Client: My target is a bacterial ribosome-associated protein of the HPF/RaiA family. The site puts greasy helical side chains beside a strand and an acidic loop. How does a small binder cover the grease while satisfying the polar groups around it?

The target sequence: MKYRTETGLSDKSLNDATVKALFRMLENLEDEDHVYKMNIDNKTAENGLFTVELTAEYDQGMPYFDRLGHLRKHLTDAMKRQRKAKKELRSMPANVVAHMYEDHDSDAA

The starting 70-residue minibinder: MSSFMSERSINEAVNLLRGILSNNGIYVTEEDARRRIKEAQKKNPKPKSGKSLLTIVAIAFIDIIEELEQ

The predicted pose of the binder on its target:
């Protein structure tokens, strides 16, 4: 759970300041972020200046390139294990090899 | 394709909208907020970013305060 606070300023009203804070939130959160709750933590109206502090509770999503990075690492680790197993395979029966690969395939959802 | 949100996403948007409205002393029923969210979704049927939930909440909020200030 993460928190982000944005400030909206308006010379018109607290409602307009809230709109400004919402737009700043939209600009500063990522497309994959998921907001659960928003709360106005502070409101001021002084000398014709309206200020709103808006706080969002959100989860940071995993950006697409980070998901690819995680996948790439898992594939690399799997390739390393496969190379090691293939190296040992030259002294193992073929039926043992087929069982190892079949188990991995059958776990795929 | 229609831009209808799932019921879960609509409920989340309704809760966000009612929360911000109540922070500003504006009280609407769940039914009214839900209607406003669905109307706002129609105004943004093909969002250009992936932030459609907050965009729809912002549109609904603007529509409500504009009506109150008429």
């Amino acid at each position: 759970m993460k928190y982000r606070t944005e400030t909206g300023l308006s010379d018109k009203s607290l409602n307009d300041a809230t709109v400004k804070a919402l737009f700043r939130m939209l600009e500063n959160l990522e497309d994959e972020d998921h907001v659960y709750k928003m709360n106005i933590d502070n409101k001021t109206a002084e000398n014709g200046l309206f200020t709103v502090e808006l706080t969002a509770e959100y989860d940071q999503g995993m950006p697409y390139f980070d998901r690819l990075g995680h996948l790439r690492k898992h594939l690399t680790d799997a390739m390393k294990r496969q190379r090691k197993a293939k190296k040992e395979l030259r002294s193992m029966p073929a039926n043992v090899v087929a069982h190892m690969y079949e188990d991995h395939d059958s776990d795929a959802a | 394709m229609s831009s209808f949100m799932s019921e879960r996403s609509i409920n989340e948007a309704v809760n966000l909208l009612r929360g911000i409205l109540s922070n500003n002393g504006i009280y609407v029923t769940e039914e009214d907020a839900r209607r406003r969210i669905k109307e706002a979704q129609k105004k943004n049927p093909k969002p250009k970013s992936g932030k459609s939930l907050l965009t729809i909440v912002a549109i609904a909020f603007i529509d409500i305060i504009e009506e109150l200030e008429q």

Consultant: It starts with helix 1 along the target's strand at Val35 to Ile40, and helix 3 against the target's Val19, Leu22, Phe23 and Leu26. All structures and binding effects here come from computer models, not measurements. Each candidate is compared with the parent, the best design so far. Swaps are always in the binder.

Client: Would glutamine in place of Asn23, with arginine in place of Lys51, improve on the parent?

Consultant: No, the prediction is a lateral change, so the parent stays. Gln23 adds a hydrogen bond to the target's Met38 backbone. Arg51 forms a salt bridge with target Asp31 but gives up lysine's bonds to the Leu26 and Leu29 backbone. Gains and losses may cancel.

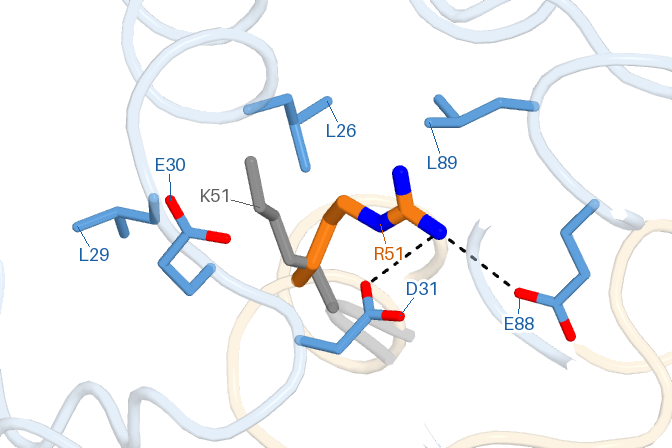
Arginine in place of Lys51 near target Leu26, Leu29 and Asp31, with the old side chain gray, the new one orange and target residues blue. Here and below, any dashes link polar atoms that lie close in one sampled model; a bond that most other predictions lack is treated as absent in the text.

Client: True or false: glutamate in place of Lys51, with tyrosine in place of Ile65, would boost affinity.

Consultant: False; predicted affinity falls sharply, and no reliable pose emerges. Ile65 rests on target Asn15 in the parent, and Lys51 on Glu30 and Asp31. Putting an acid beside those acids plausibly causes repulsion, though the tyrosine may share the blame.

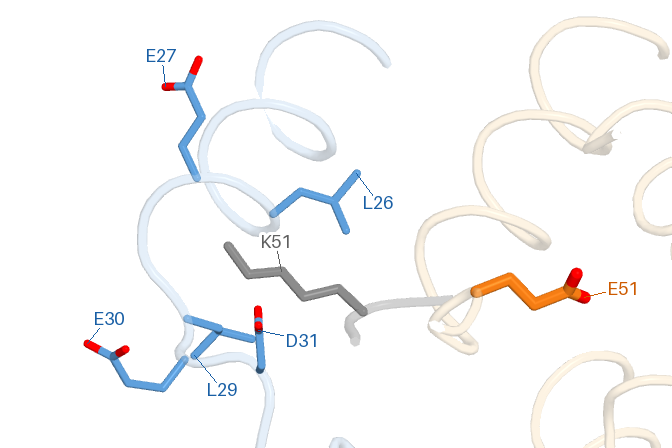
Glutamate in place of Lys51, overlaid on the parent's pose near target Glu27, Glu30 and Asp31.

Client: What is the impact of glutamate in place of Lys51 with serine in place of Ile62?

Consultant: Predicted binding strength decreases. Glu51 only grazes target Asp31, without lysine's backbone bonds. Ser62 keeps target Val19 but loses Phe23, which binder Ala58 picks up as the pose shifts. A small polar side chain probably covers this greasy patch poorly.

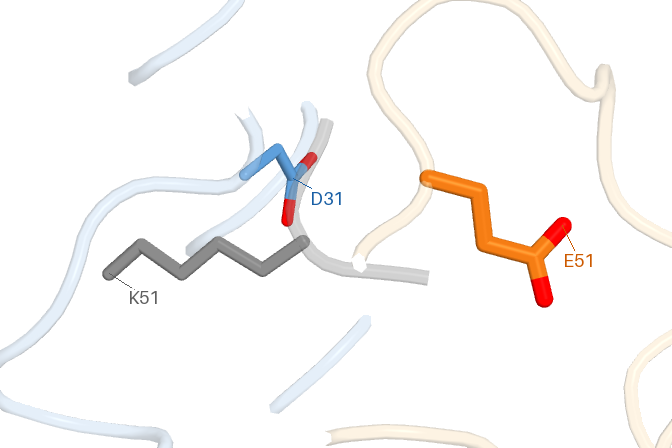
Glutamate in place of Lys51 beside target Asp31.

Client: Can glutamine in place of Asn23, threonine in place of Lys48 and tyrosine in place of Thr55 be regarded as beneficial?

Consultant: Yes, the set is predicted to help, and it becomes the parent. Tyr55 lies against target Leu26, which threonine hardly reaches. Gln23 keeps the bond to the target's Ile40 backbone and adds contact with Asn39, while Thr48 merely brushes Asp105. Better coverage of the leucine is a plausible reason, but no swap is isolated.

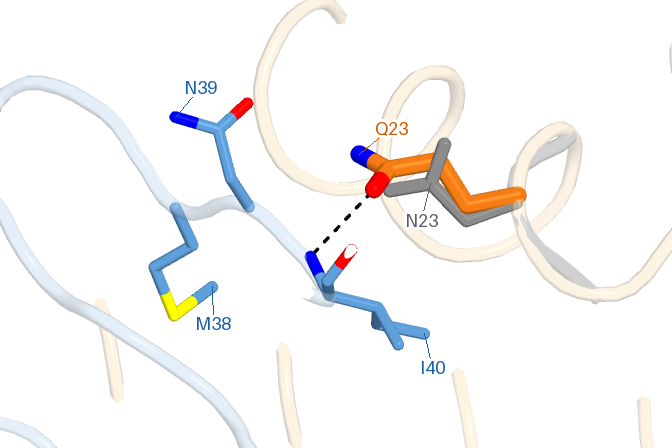
Glutamine in place of Asn23 beside target Met38, Asn39 and Ile40.

Client: True or false: tryptophan in place of Glu12, with methionine in place of Phe61, would outperform the parent.

Consultant: False, it is predicted to underperform. Trp12 trades a hydrogen bond with target His34 for one to the Val35 backbone. Met61 retains only Val19 of the target patch that the ring covers, losing Thr18 and Leu22. New polar contacts elsewhere apparently fail to compensate.

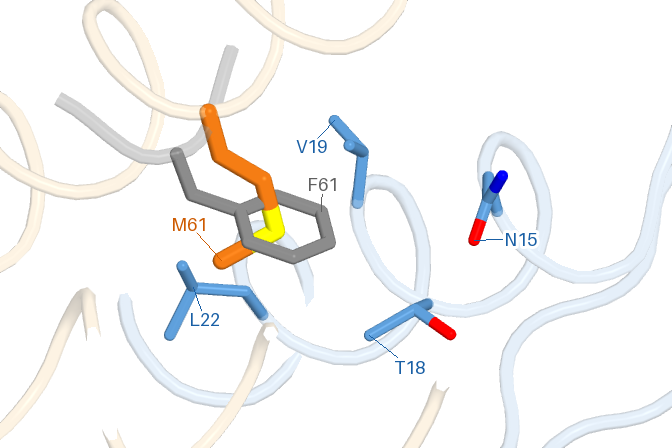
Methionine in place of Phe61 near target Thr18, Val19 and Leu22.

Client: Would serine in place of Glu12, with valine in place of Gly50, be an improvement?

Consultant: No, a large predicted setback. Ser12 loses the bond to target His34, probably for lack of reach. Val50 touches target Asp31, but glycine's backbone hydrogen bond to that residue disappears.

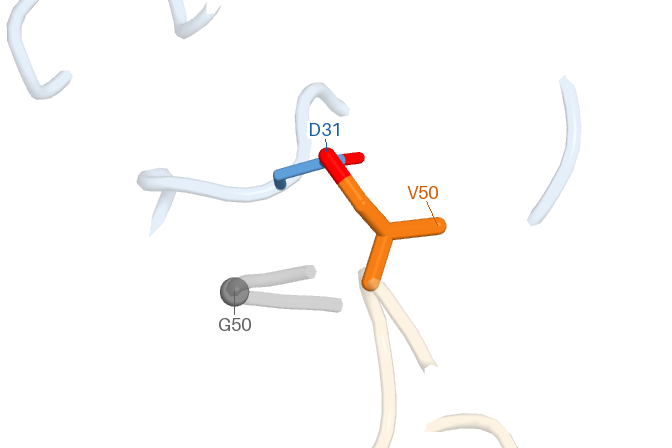
Valine in place of Gly50 beside target Asp31.

Client: True or false: tyrosine in place of Leu54, with glutamine in place of Glu69, would raise affinity.

Consultant: False; expected affinity drops steeply, with no dependable pose. The parent's Leu54 nestles among target Met25, Leu26 and Met38, whereas Glu69 only skims Ser13 and Asn15. A bulky ring with a hydroxyl in that oily recess is the likelier culprit, though unproven.

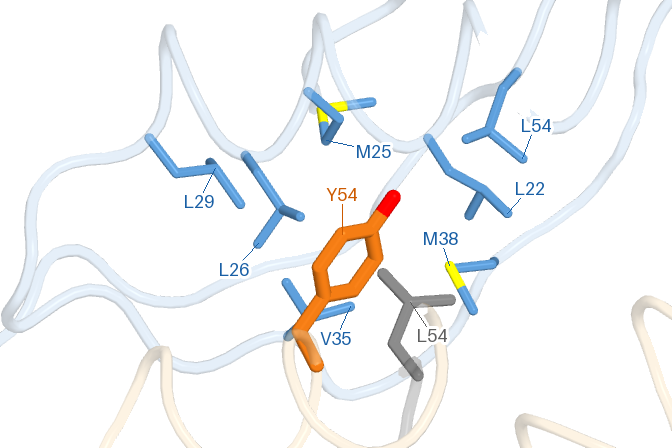
Tyrosine in place of Leu54 among target Met25, Leu26 and Met38.

Client: How do proline in place of Gly50 and threonine in place of Ala58 affect binding?

Consultant: Predicted binding strength increases, and both carry forward. Pro50 exchanges glycine's backbone bond to target Asp31 for contact with Glu32, His34 and Phe65; proline also tends to suit the start of a helix. Thr58 extends alanine's contact with target Leu22 to Phe23 and Leu26. Both seem to fill space, and the credit cannot be divided.

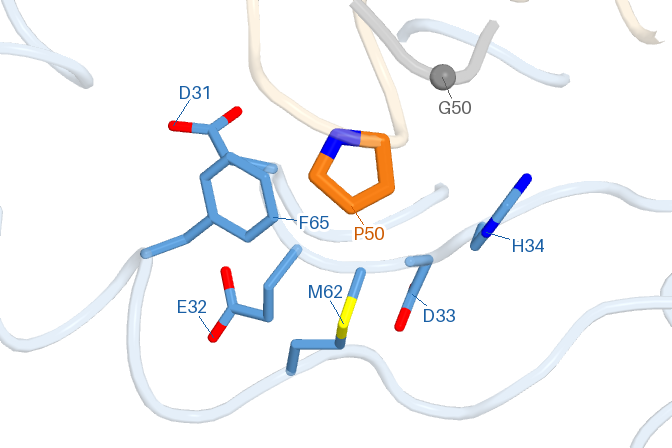
Proline in place of Gly50 near target Glu32, His34 and Phe65.

Client: Can glycine in place of Lys46, with tyrosine in place of Phe61, be considered beneficial?

Consultant: Yes, the models favor it, making this the new parent. Tyr61 keeps the ring on target Thr18, Val19 and Leu22 and adds a hydrogen bond to Asn15, to which binder Asn24 now also bonds. The hydroxyl seems suited to this polar rim. Position 46 has no lasting target contact either way, though an indirect effect is possible.

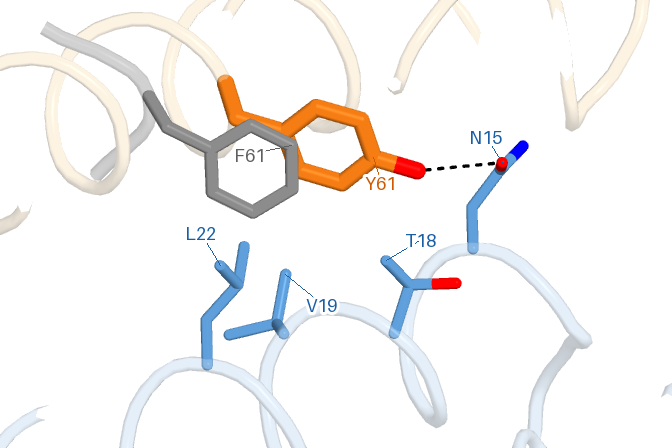
Tyrosine in place of Phe61 near target Asn15, Thr18, Val19 and Leu22.

Client: True or false: valine in place of Ser49, with phenylalanine in place of Leu54, would beat the parent.

Consultant: False, it is expected to fall short. Val49 sits more closely on target Asp31, and Phe54 keeps leucine's partners while adding target Leu22, Leu29 and Val35. These richer contacts do not explain the loss. The pose shifts, so crowding is one possibility.

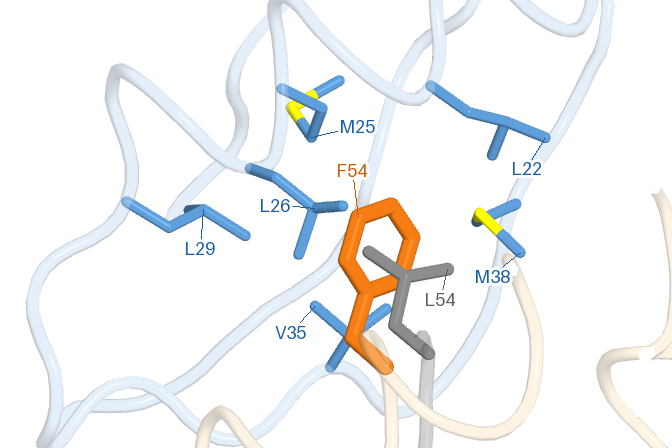
Phenylalanine in place of Leu54 among target Leu22, Met25, Leu26, Leu29, Val35 and Met38.

Client: Would proline in place of Gly46, with tryptophan in place of Lys51, improve the design?

Consultant: No, a predicted setback. Position 46 still stays clear of the target. Trp51 touches only target Asp31, giving up lysine's bonds to the Leu26, Leu29, Asp31 and Asp33 backbone, and binder Pro50 slips off Glu32. Bulk seems a poor substitute for an amine that can reach backbone carbonyls.

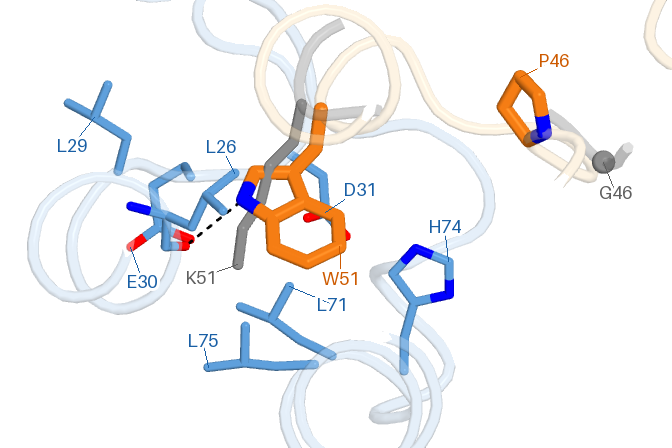
Tryptophan in place of Lys51 and proline in place of Gly46, with target Leu26, Leu29, Glu30 and Asp31.

Client: True or false: alanine in place of Glu12, glutamine in place of Ile20 and alanine in place of Gly46 would boost affinity.

Consultant: False; computed affinity goes far down, and the models settle on no convincing pose. Alanine cannot make Glu12's bond to target His34, and glutamine puts a polar amide where Ile20 covers target Met38. Either could matter.

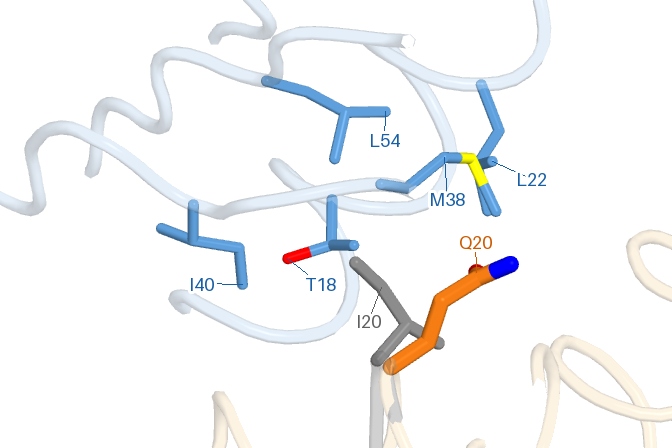
Glutamine in place of Ile20, overlaid on the parent's pose near target Leu22, Met38 and Ile40.

Client: What is the impact of glutamate in place of Leu16 with valine in place of Lys51?

Consultant: Predicted binding strength decreases greatly, and the binder docks differently. Leu16's packing on target Lys37 and Met38 disappears, as does Lys51's hold on the acidic loop. Neither replacement finds a stable partner, suggesting that anchors on both helices are lost.

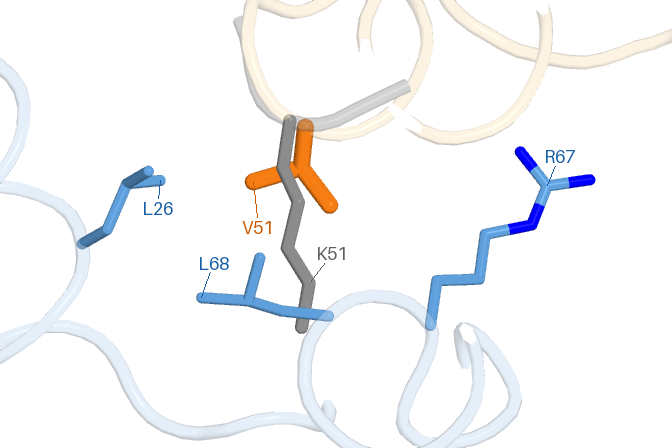
Valine in place of Lys51, with target Leu26, Arg67 and Leu68.

Client: Can isoleucine in place of Asn24, with leucine in place of Ser52, be regarded as beneficial?

Consultant: No, it is predicted to be strongly detrimental. Asn24 hydrogen-bonds to target Asn15 and Thr18, while isoleucine only grazes them, and binder Tyr61 loses its Asn15 bond too. Position 52 makes no steady contact before or after, so the broken polar network is the more apparent explanation.

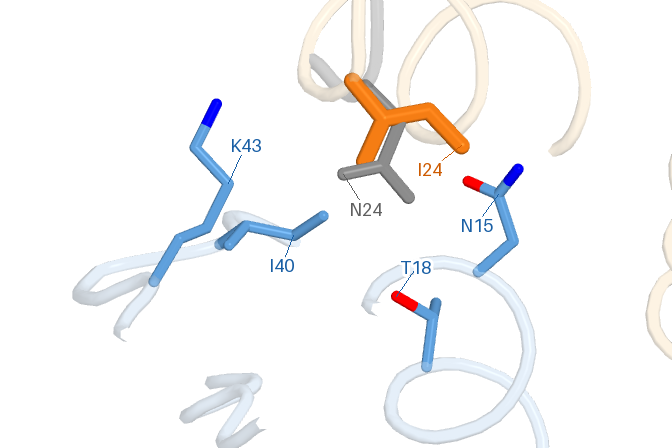
Isoleucine in place of Asn24 near target Asn15, Thr18, Ile40 and Lys43.

Client: True or false: proline in place of Glu12, arginine in place of Ile20 and alanine in place of Ser49 would outperform the parent.

Consultant: False, it is predicted to do far worse, with no trustworthy pose. Proline removes the partner of target His34 and may distort helix 1, while arginine brings charge to Ile20's greasy contact with target Met38. Ser49 has only a faint contact with target Asp31 to lose.

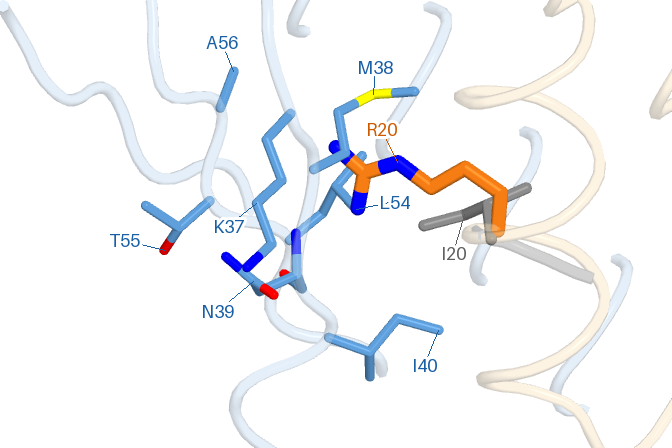
Arginine in place of Ile20, overlaid on the parent's pose near target Lys37, Met38 and Ile40.

Client: Would lysine in place of Glu12, glutamate in place of Gly46 and methionine in place of Tyr55 be an improvement?

Consultant: No, the models show a setback. Lys12 loses the bond to target His34, and Glu46 finds no partner. Met55 keeps target Leu26 but misses Ala85 and Leu89, which Tyr55 also covers in this parent, probably thanks to its broad ring.

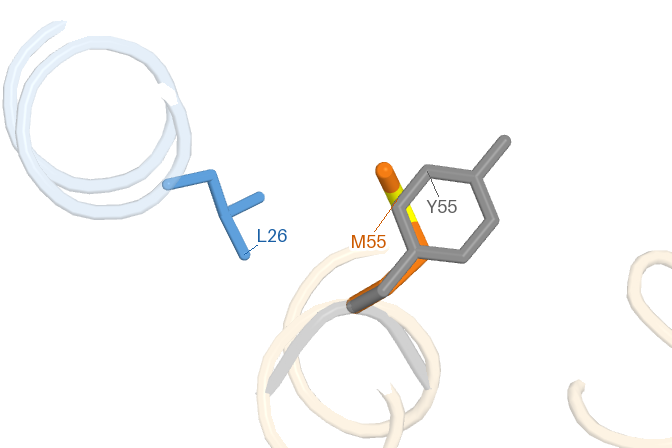
Methionine in place of Tyr55 beside target Leu26.

Client: True or false: glutamate in place of Leu16, with asparagine in place of Glu69, would raise affinity.

Consultant: False; predicted affinity plunges, and the binder adopts another pose. Glu16 loses leucine's contact with target Lys37 and Met38, and Asn69 lacks this parent's bonds from Glu69 to target Ser13 and Asn15. Both Glu16 candidates dock differently, which suggests that position needs nonpolar packing despite the nearby lysine.

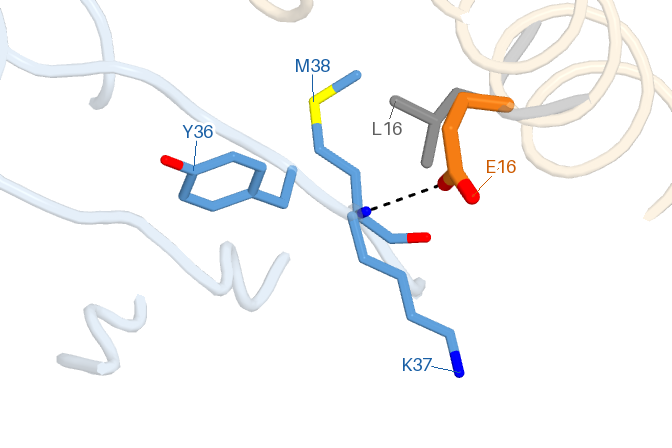
Glutamate in place of Leu16 near target Tyr36, Lys37 and Met38.

Client: How do aspartate in place of Glu12, alanine in place of Pro50 and serine in place of Lys51 affect binding?

Consultant: Predicted binding strength decreases greatly. Asp12 keeps the charge yet loses target His34. Ala50 gives up proline's packing on target His34 and Met62 and only skims Glu32, while Ser51 scarcely reaches Asp31. Each side chain is smaller, so lost reach may be the common problem.

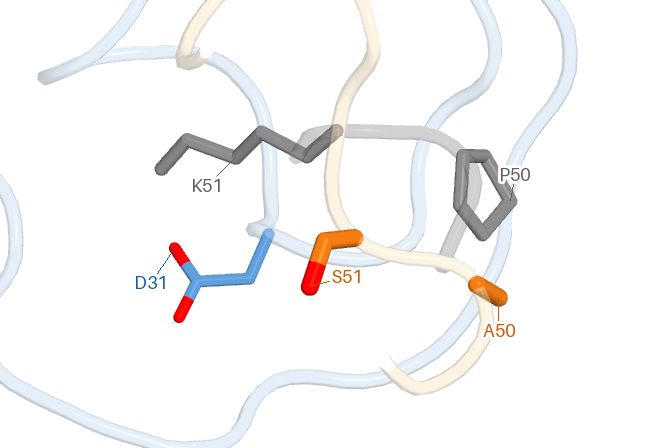
Serine in place of Lys51 and alanine in place of Pro50, with target Asp31.

Client: Which design comes out best overall?

Consultant: The parent carrying Gln23, Gly46, Thr48, Pro50, Tyr55, Thr58 and Tyr61. Its predicted binding is far better than the start's, with a confidently modelled interface.

Its sequence: MSSFMSERSINEAVNLLRGILSQNGIYVTEEDARRRIKEAQKKNPGPTSPKSLLYIVTIAYIDIIEELEQ

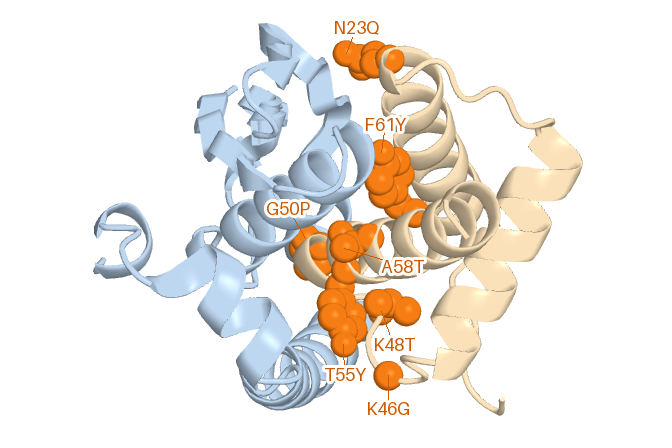
The final complex, with the target pale blue, the binder pale orange and side chains that differ from the start as orange spheres.

Client: So what does this target want from a binder?

Consultant: The predictions favor a fitted nonpolar center with polar edges, although every candidate combines swaps, so individual preferences are inferences. On helix 1, they favor binder Leu16 and Ile20 over target Met38. On helix 3, they favor Leu54, Thr58 and Ile62 on the target's greasy helix, with tyrosine at 55 covering Leu26 and tyrosine at 61 spanning Val19, Leu22 and polar Asn15.

At the edges, they favor binder Glu12 reaching target His34, an amide at 23 for the strand backbone, and Asn24 and Glu69 bonding around Asn15. The acidic loop suits binder Pro50 and a long, basic side chain at 51, lysine or possibly arginine.

The models argue against charged or strongly polar side chains at 16 and 20, aromatic rings at 54, serine at 62, a greasy residue at 24, an acidic, short or aromatic one at 51, and giving up the glutamate at 12.